# Side-chain swaps in a minibinder against a DUF4252 domain-containing protein

The target is a DUF4252 domain-containing protein from Prevotellaceae.

Target sequence: MKKLFILALAAMFCMAGFAKSTQEVINEITKSTGAQAITLSKDLIAAQAAAMPENVKALLSNLDGGTLVLLSEGTDEQIKTFNDRVGEIDSEAYEAMASFVDESDTIKVFGKCEGDYVTELFIAFSDDEDCALIDVTGKISKEDAMKLLNKDMLQQIL

Starting binder: SKVEEELKKIWEEIQEVAKEILKIMDELEKAKGDEEKSRELRKELIKNLIAFITLFFKYLALN

Predicted starting complex, target first:
């Protein structure tokens, strides 16, 4: 049996004991690593949205707020803590919408969905030096969530 | 104003990172079937995505 398979089995055994909300994950990451958080209110987002390209403005107008947590130049232990906490997100409350894992490089997307809408979108990125997570709340159509960071959206920024 | 100058600077940095991400996405399409190159490009993509999102939040947070 491969060492990676044994590690996956151990992770599945532990998952039943620590399902967490996105806010609990954010709090534990910031406390354990010292990572800083930037929180945006609905009013602050709306104030800056007026100057944005139309597609970006439309997206920002649907948000109620957001949080960025950034861990720059993390130690191996800090990066592991970040990824372990993200892995503890409650899979019954939050749908895993996308996942990419390649050695030290990860992208994970979770959504709290209500019909055709996403009310909370949680995105985590990590590599071997840096980690970032974004947690945004609002009423975002699933269609608009699928357009985040696509070529069309990025070209509108240019 | 000082705030307006900083917002313009951050926006220009956002645009530069967006250009890099678009370039990497095009290179990933061309690298289909080359696992070594695809891995290198995905690593660069994640670095640039972190940079983009960090800059975007800084832009939105500046008063």
């Amino acid at each position: 049996m491969k060492k990676l398979f044994i590690l996956a089995l151990a992770a599945m055994f532990c998952m039943a004991g620590f399902a967490k909300s996105t806010q609990e994950v954010i709090n534990e990451i910031t406390k354990s690593t010292g990572a800083q958080a930037i929180t945006l209110s609905k009013d602050l987002i709306a104030a800056q949205a007026a100057a944005m390209p139309e597609n970006v403005k439309a997206l920002l107008s649907n948000l109620d707020g957001g949080t960025l947590v950034l861990l720059s130049e993390g130690t191996d232990e800090q990066i592991k803590t970040f990824n372990d906490r993200v892995g503890e997100i409650d899979s019954e409350a939050y749908e895993a919408m996308a996942s990419f894992v390649d050695e030290s490089d990860t992208i994970k997307v979770f959504g709290k969905c209500e019909g055709d809408y996403v009310t909370e979108l949680f995105i985590a990125f990590s590599d071997d030096e840096d980690c970032a997570l974004i947690d945004v709340t609002g009423k975002i159509s699933k269609e608009d969530a699928m357009k985040l960071l696509n070529k069309d959206m990025l070209q509108q920024i240019l | 104003s000082k705030v307006e100058e900083e917002l313009k600077k951050i926006w220009e940095e956002i645009q530069e990172v967006a250009k890099e991400i678009l370039k990497i996405m095009d290179e990933l399409e061309k690298a289909k079937g080359d696992e070594e190159k695809s891995r290198e490009l995905r690593k660069e993509l994640i670095k640039n995505l972190i940079a983009f999102i960090t800059l975007f939040f800084k832009y939105l947070a500046l008063n």

Every structure here is predicted, and every binding outcome is computed from those structures rather than measured.

## 1. I46W/F57N

In the binder's second helix, I46 touches target F100, D105 and I107, while F57 lies against target L40, G66, T67, L68 and I134. Should I46W/F57N be adopted, the target is predicted to be held far more weakly. The mutant cannot be placed reliably, so its contacts are unknown. Tryptophan may crowd its site, or polar asparagine may suit a greasy surface poorly. The starting binder remains the working design.

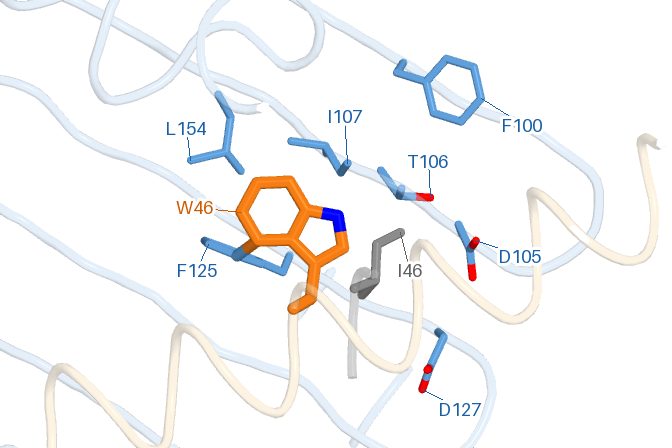
Binder I46W near target F100, D105 and I107, with the old side chain gray, the new one orange and target residues blue. In every panel, a dashed line is a polar contact in that particular model; the text counts only contacts that most of the models share.

## 2. L22Y/F56W

Binder L22, in the first helix, meets target K151, L154, Q155 and L158; F56, in the second, meets target M52 and L60. Adding L22Y/F56W to the binder should make predicted binding much weaker. Y22 adds hydrogen bonds to the target backbone, but W56 keeps only target M52. The binder moves, and its W11 loses target M52 and I157. The larger rings probably disturb the fit, and neither is kept.

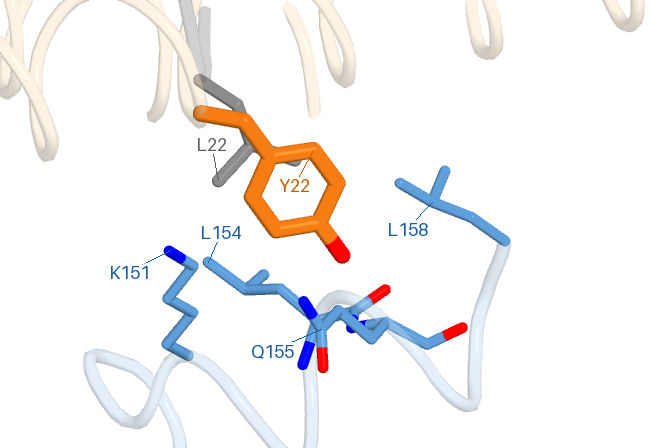
Binder L22Y beside target K151, L154, Q155 and L158.

## 3. F52M

Binder F52, in the second helix, rests against target L149, L154 and I157. Introduced into this binder, F52M is a predicted improvement for binding. The methionine retains only target L154, but binder K43 gains target F100 and salt bridges to D102 and D105, while other salt bridges lapse. A flexible side chain may let the helix settle more comfortably. F52M enters the working design.

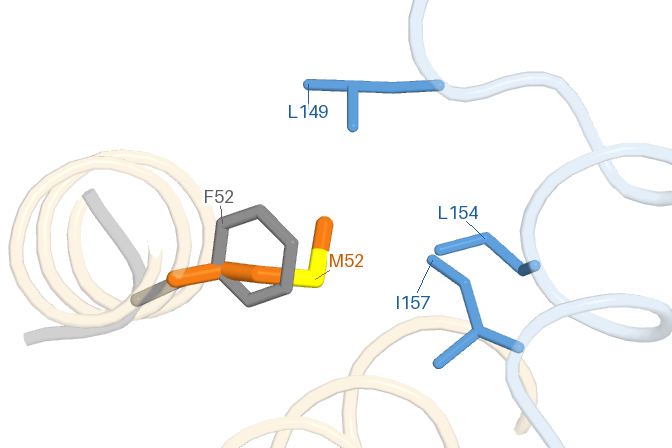
Binder F52M among target L149, L154 and I157.

## 4. F57V/L62D

Binder F57 spans target I38, L40, G66, T67, L68 and I134, and L62, in the binder's tail, hydrogen-bonds through its backbone to target Q48. Should F57V/L62D be adopted, the modelled hold on the target will be far weaker. V57 reaches only target I38, L40 and L68, and D62 makes no lasting contact. Valine plausibly underfills the site, although the aspartate may share the blame. Both swaps are dropped.

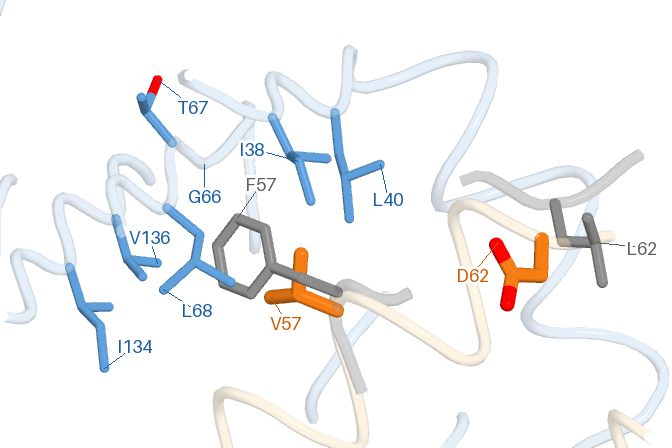
Binder F57V and L62D, with target residues including L40, L68 and I134.

## 5. W11R/L49I

Binder W11, in the first helix, covers target M52, P53 and I157; L49, in the second, touches target L149. Adding W11R/L49I should weaken predicted binding greatly. I49 preserves its contact, but R11 finds no stable partner and binder Q15 lets go of target I157. Replacing a broad ring with a charge at a nonpolar patch is the likelier cause. The working design is unchanged.

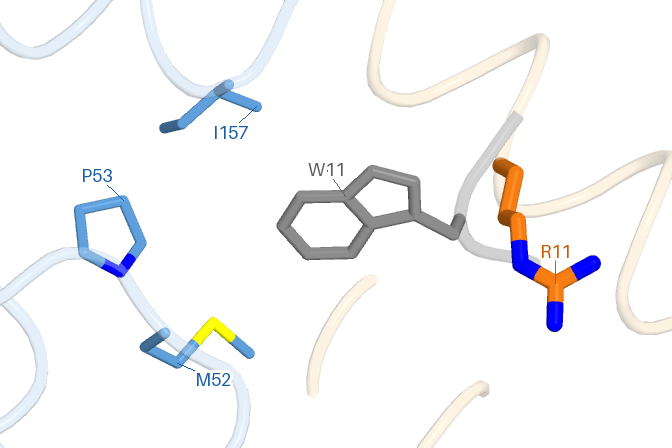
Binder W11R near target M52, P53 and I157.

## 6. Q15F/L60Q

Binder Q15, in the first helix, hydrogen-bonds to the backbone of target I157 and L158. Binder L60, late in the second, contacts target L40, Q48, M52 and L60. Introduced together, these swaps are a large predicted setback, and no trustworthy arrangement of the complex emerges. Phenylalanine cannot supply the side-chain hydrogen bonds, and glutamine brings polarity into a mostly nonpolar site, so either could be responsible. Neither is retained.

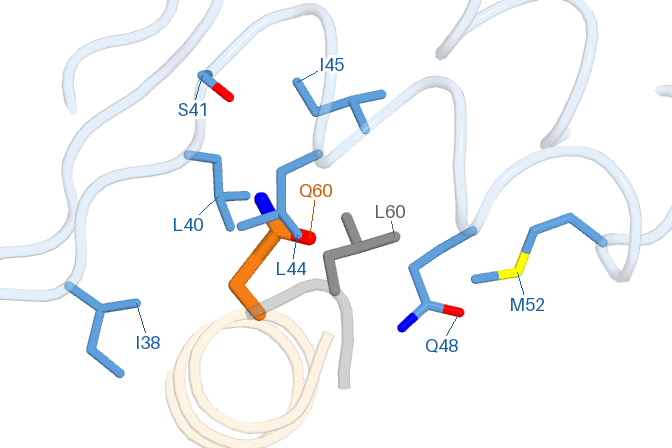
Binder L60Q, laid onto the earlier design's pose, near target L40, I45, Q48 and M52.

## 7. I10K/M25L

In the binder's first helix, I10 has no regular target partner and M25 touches target K151. Should I10K/M25L be adopted, the target is expected to be held far more weakly. K10 stays off the target and L25 still meets target K151, so the local contacts do not explain the drop. Farther away, binder K43 loses target F100, D102 and its salt bridge to D105. The mutant is set aside.

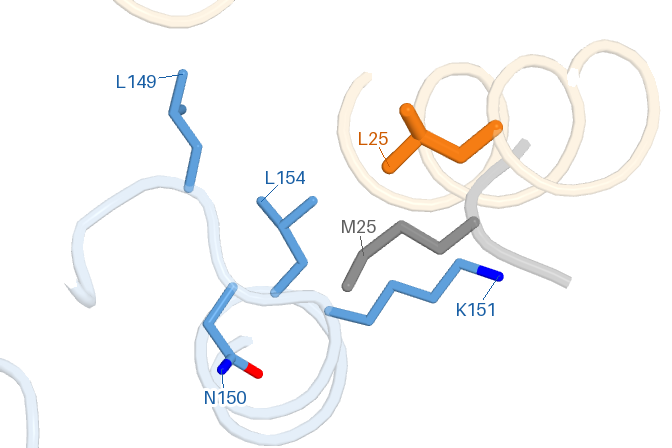
Binder M25L near target L149, N150, K151 and L154.

## 8. L62W

Binder L62, in the tail, makes a backbone hydrogen bond to target Q48. Adding L62W should make modelled binding weaker. The bond survives, but the large ring gains no contact. Elsewhere, binder K43 loses its salt bridges and binder E35 approaches the like-charged target D102, changes that may contribute but have no obvious link to the swap. Leucine stays.

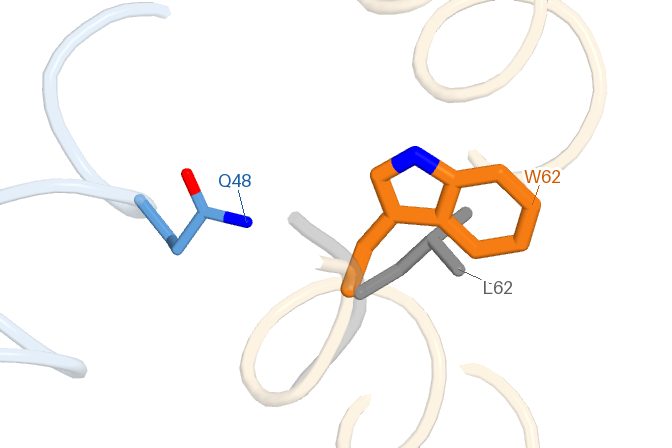
Binder L62W beside target Q48.

## 9. I46L/L60M

In the binder's second helix, I46 contacts target F100, I107 and F125, and L60 contacts target L40, Q48, M52 and L60. Introduced into this binder, I46L/L60M is a computed improvement for binding. L46 gives up target F125 and M60 gives up target M52, while binder K47 settles against target D105 and I107. Leucine suits a helix better than isoleucine and may ease the fit, but this mutant cannot separate the swaps. Both join the working design.

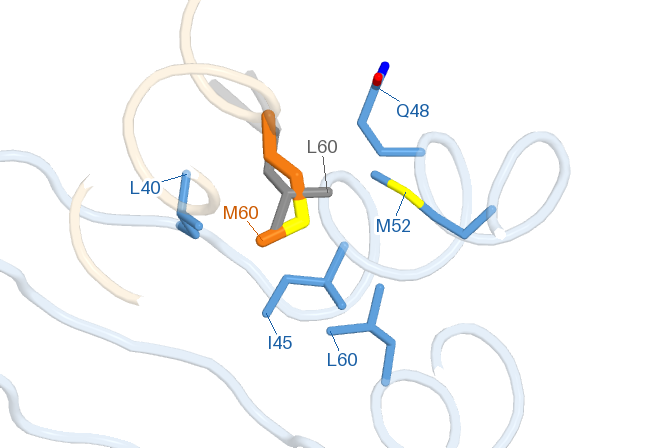
Binder L60M among target L40, I45, Q48, M52 and L60.

## 10. D26G

Binder D26, in the first helix, forms a salt bridge with target K151. Should D26G be adopted, the target is predicted to be held about equally tightly. The bridge disappears, as does the one from binder E29 to the same lysine. These charge pairs apparently contribute little, perhaps because water competes for them. The working design keeps D26.

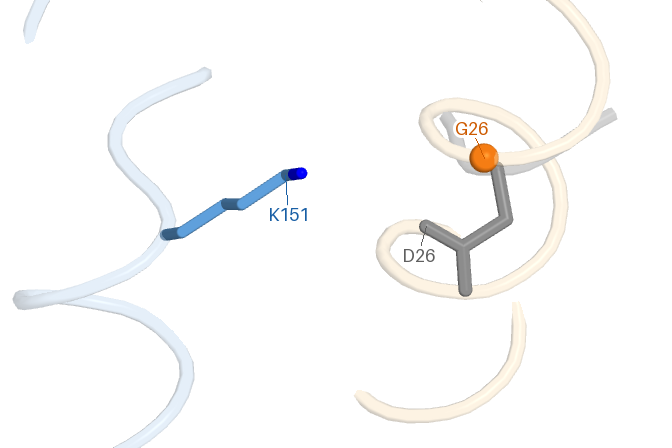
Binder D26G beside target K151.

## 11. L45W/A61I

In the binder's second helix, L45 touches target L149, and A61 only grazes target I38, L40 and L44. Adding L45W/A61I should leave predicted binding essentially no different. W45 retains target L149 and I61 makes fuller contact with target I38 and L40, but binder M25 loses target L149. There seems to be room for the added bulk without any net reward. Neither swap is carried forward.

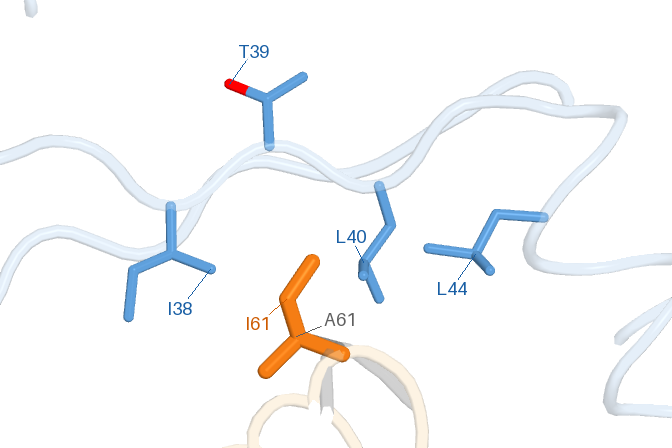
Binder A61I near target I38, T39, L40 and L44.

## 12. K19P/K43Q

Binder K19, within the first helix, leans on target L158. Binder K43, in the second, touches target F100 and forms salt bridges with D102 and D105. Introduced into this binder, K19P/K43Q is a major predicted setback. P19 leaves the target, Q43 retains target F100 and hydrogen-bonds to D102, and binder W11 loses its whole patch. Proline probably distorts the first helix, though the lost charge may also matter. Both swaps are discarded.

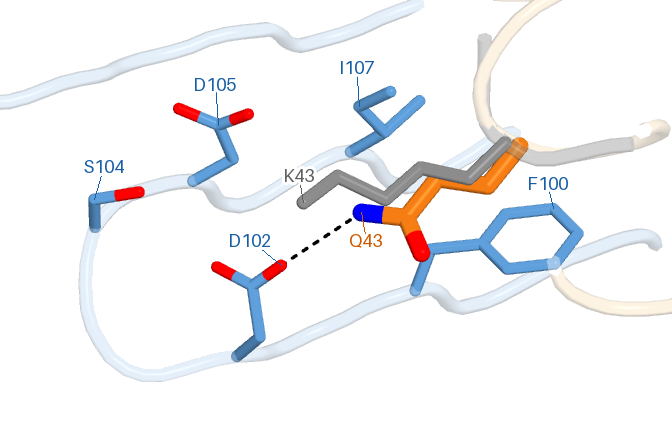
Binder K43Q near target F100, D102 and D105.

## 13. L22I

Binder L22 now lies against target K151 and L154. Should L22I be adopted, the modelled hold on the target will be about the same. I22 keeps only target L154, and binder M25 picks up target N150. A similarly sized aliphatic residue seems sufficient at this position. The working design retains leucine.

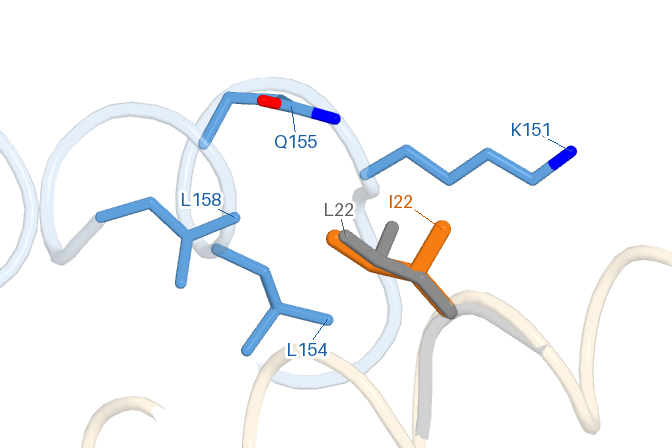
Binder L22I near target K151, L154, Q155 and L158.

## 14. L49V

Binder L49, midway along the second helix, contacts target L148 and L149. Adding L49V should make little difference to computed binding. The shorter valine merely brushes target L149, which suggests that close packing here is not essential. That tolerance also points toward W11R as the main problem in mutant 5. L49 is left in place.

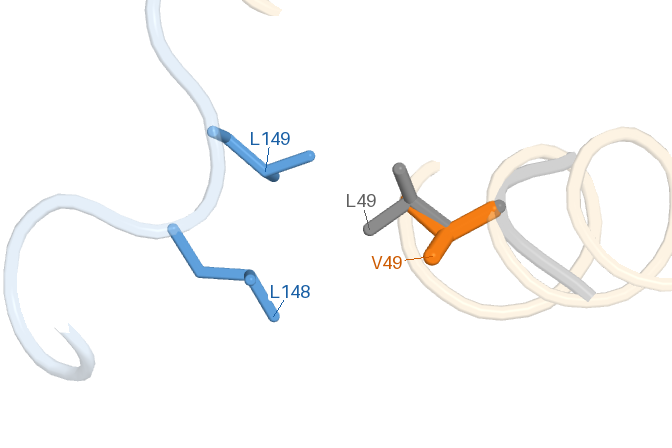
Binder L49V beside target L148 and L149.

## 15. M52G/F57Y

Binder M52 touches target L154, and binder F57 covers target L40, G66, T67, L68, I134 and V136. Introduced together, these swaps are a severe setback for predicted binding. G52 loses touch with the target, while Y57 keeps most contacts and hydrogen-bonds to the backbone of target T67 and D135. Glycine may leave a cavity and loosen the helix, or the hydroxyl may be costly to bury. The working design stands.

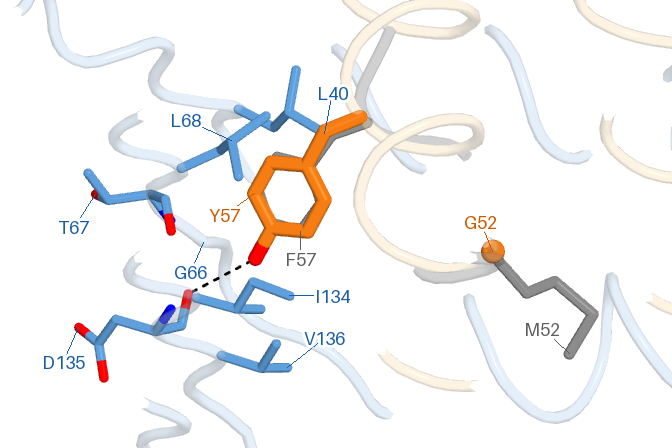
Binder F57Y and M52G, with target residues including T67, L68, I134 and D135.

## 16. L7K/M25K

In the binder's first helix, L7 makes no persistent target contact, and M25 touches target L149 and K151. Should L7K/M25K be adopted, the target is predicted to be held more tightly. K7 hydrogen-bonds to target Q48, and K25 lies along target L149 and bonds to its backbone. Binder A18 and I21 gain nonpolar contacts, although the salt bridges to target K151 lapse. The lysines may secure the helix near both ends, but their separate effects are unknown. Both enter the working design.

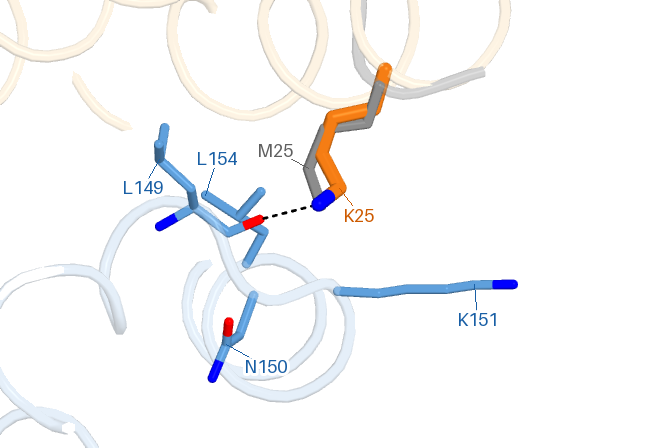
Binder M25K near target L149, N150, K151 and L154.

## 17. M60L

Binder M60 now contacts target L40, I45, Q48 and M52. Adding M60L, which restores the starting residue, should leave predicted binding about the same. Leucine exchanges target I45 for target L60 and adds a backbone hydrogen bond to target Q48. Either nonpolar residue seems to serve, hinting that I46L drove the gain in mutant 9, although the background has since changed. Methionine is retained.

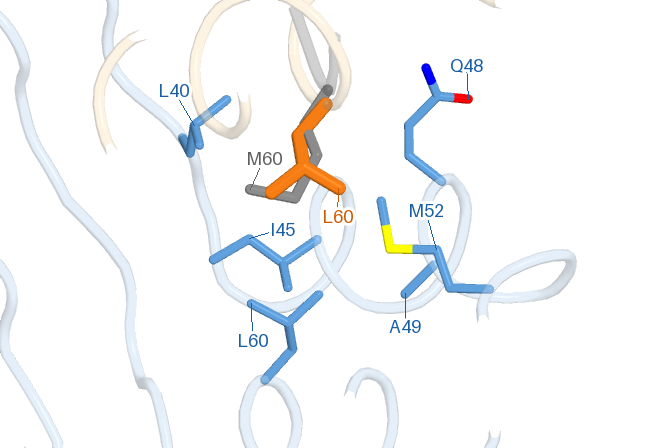
Binder M60L among target L40, I45, Q48, M52 and L60.

## 18. R39V

Binder R39, early in the second helix, rests on target F100. Introduced into this binder, R39V is a neutral change for modelled binding. Valine scarcely reaches the target ring, but binder R42, K43 and L46 also cover it in the working design, which may make the arginine dispensable. The swap is not kept.

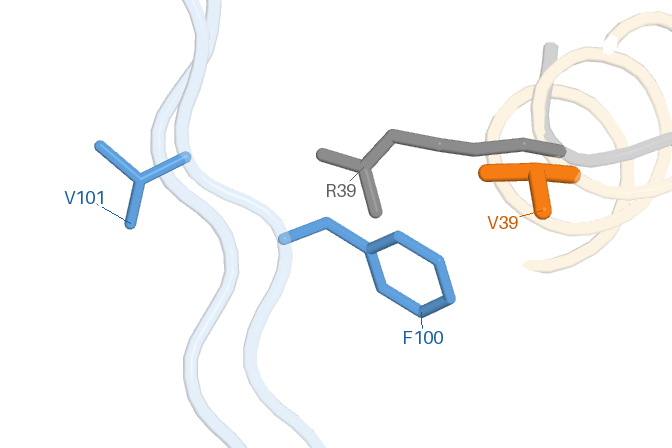
Binder R39V beside target F100 and V101.

## 19. K19Q/R42F

Binder K19 touches target L158, and binder R42, in the second helix, touches target F100. Should K19Q/R42F be adopted, the target is expected to be held about equally tightly. Both new residues keep those partners, although binder R39 and K43 lose target F100. Neither position appears to need its charge, which supports proline as a likely problem in mutant 12. The working design is unchanged.

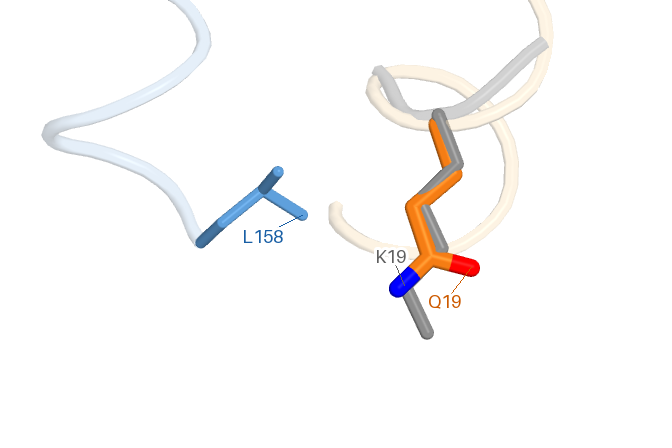
Binder K19Q beside target L158.

## The resulting design

The best design is mutant 16, which carries L7K/M25K/I46L/F52M/L60M. Its interface is modelled with confidence, and its predicted binding is far better than that of the starting binder.

Final binder: SKVEEEKKKIWEEIQEVAKEILKIKDELEKAKGDEEKSRELRKELLKNLIAMITLFFKYMALN

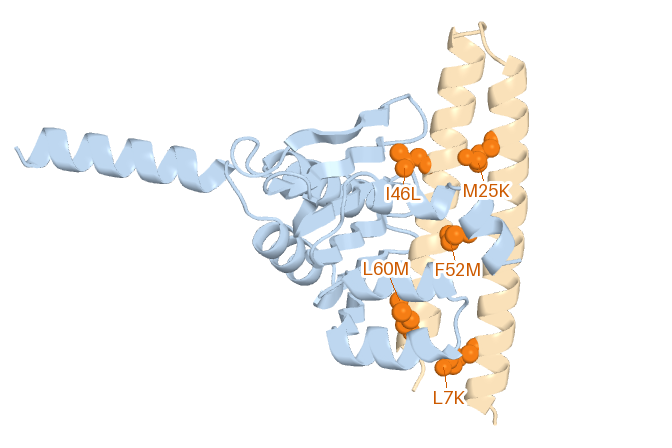
The whole final complex, with the target pale blue, the binder pale orange and side chains that differ from the start as orange spheres.

## What the target asks of a binder

The predictions favor a largely nonpolar interface with polar contacts around it. They favor keeping binder W11 over target M52, P53 and I157, binder F56 against target M52, and binder F57 on the strand surface around target L40, L68 and I134. Binder Q15 adds hydrogen bonds to the backbone at the target's C-terminus. Each was changed only in paired swaps, so its individual importance is inferred.

Medium-sized nonpolar side chains are favored at other binder positions: leucine at 46 against target F100 and I107, methionine rather than phenylalanine at 52 against target L154, and methionine or leucine at 60 near target L40. Binder K7 and K25 are favored as a pair, bonding to target Q48 and the L149 backbone. Binder K43 complements the acidic loop at target D102 and D105. Binder positions 26, 39 and 49 tolerate smaller residues, and 45 and 61 together tolerate larger ones, without predicted gain.

The predictions disfavor tryptophan at binder position 62, and the paired swaps caution against proline or glycine in the helices at binder 19 and 52, polar residues at 11, 57 or 60, and larger rings at 22, 46 or 56. New hydrogen bonds alone are no assurance of tighter predicted binding when the surrounding packing suffers.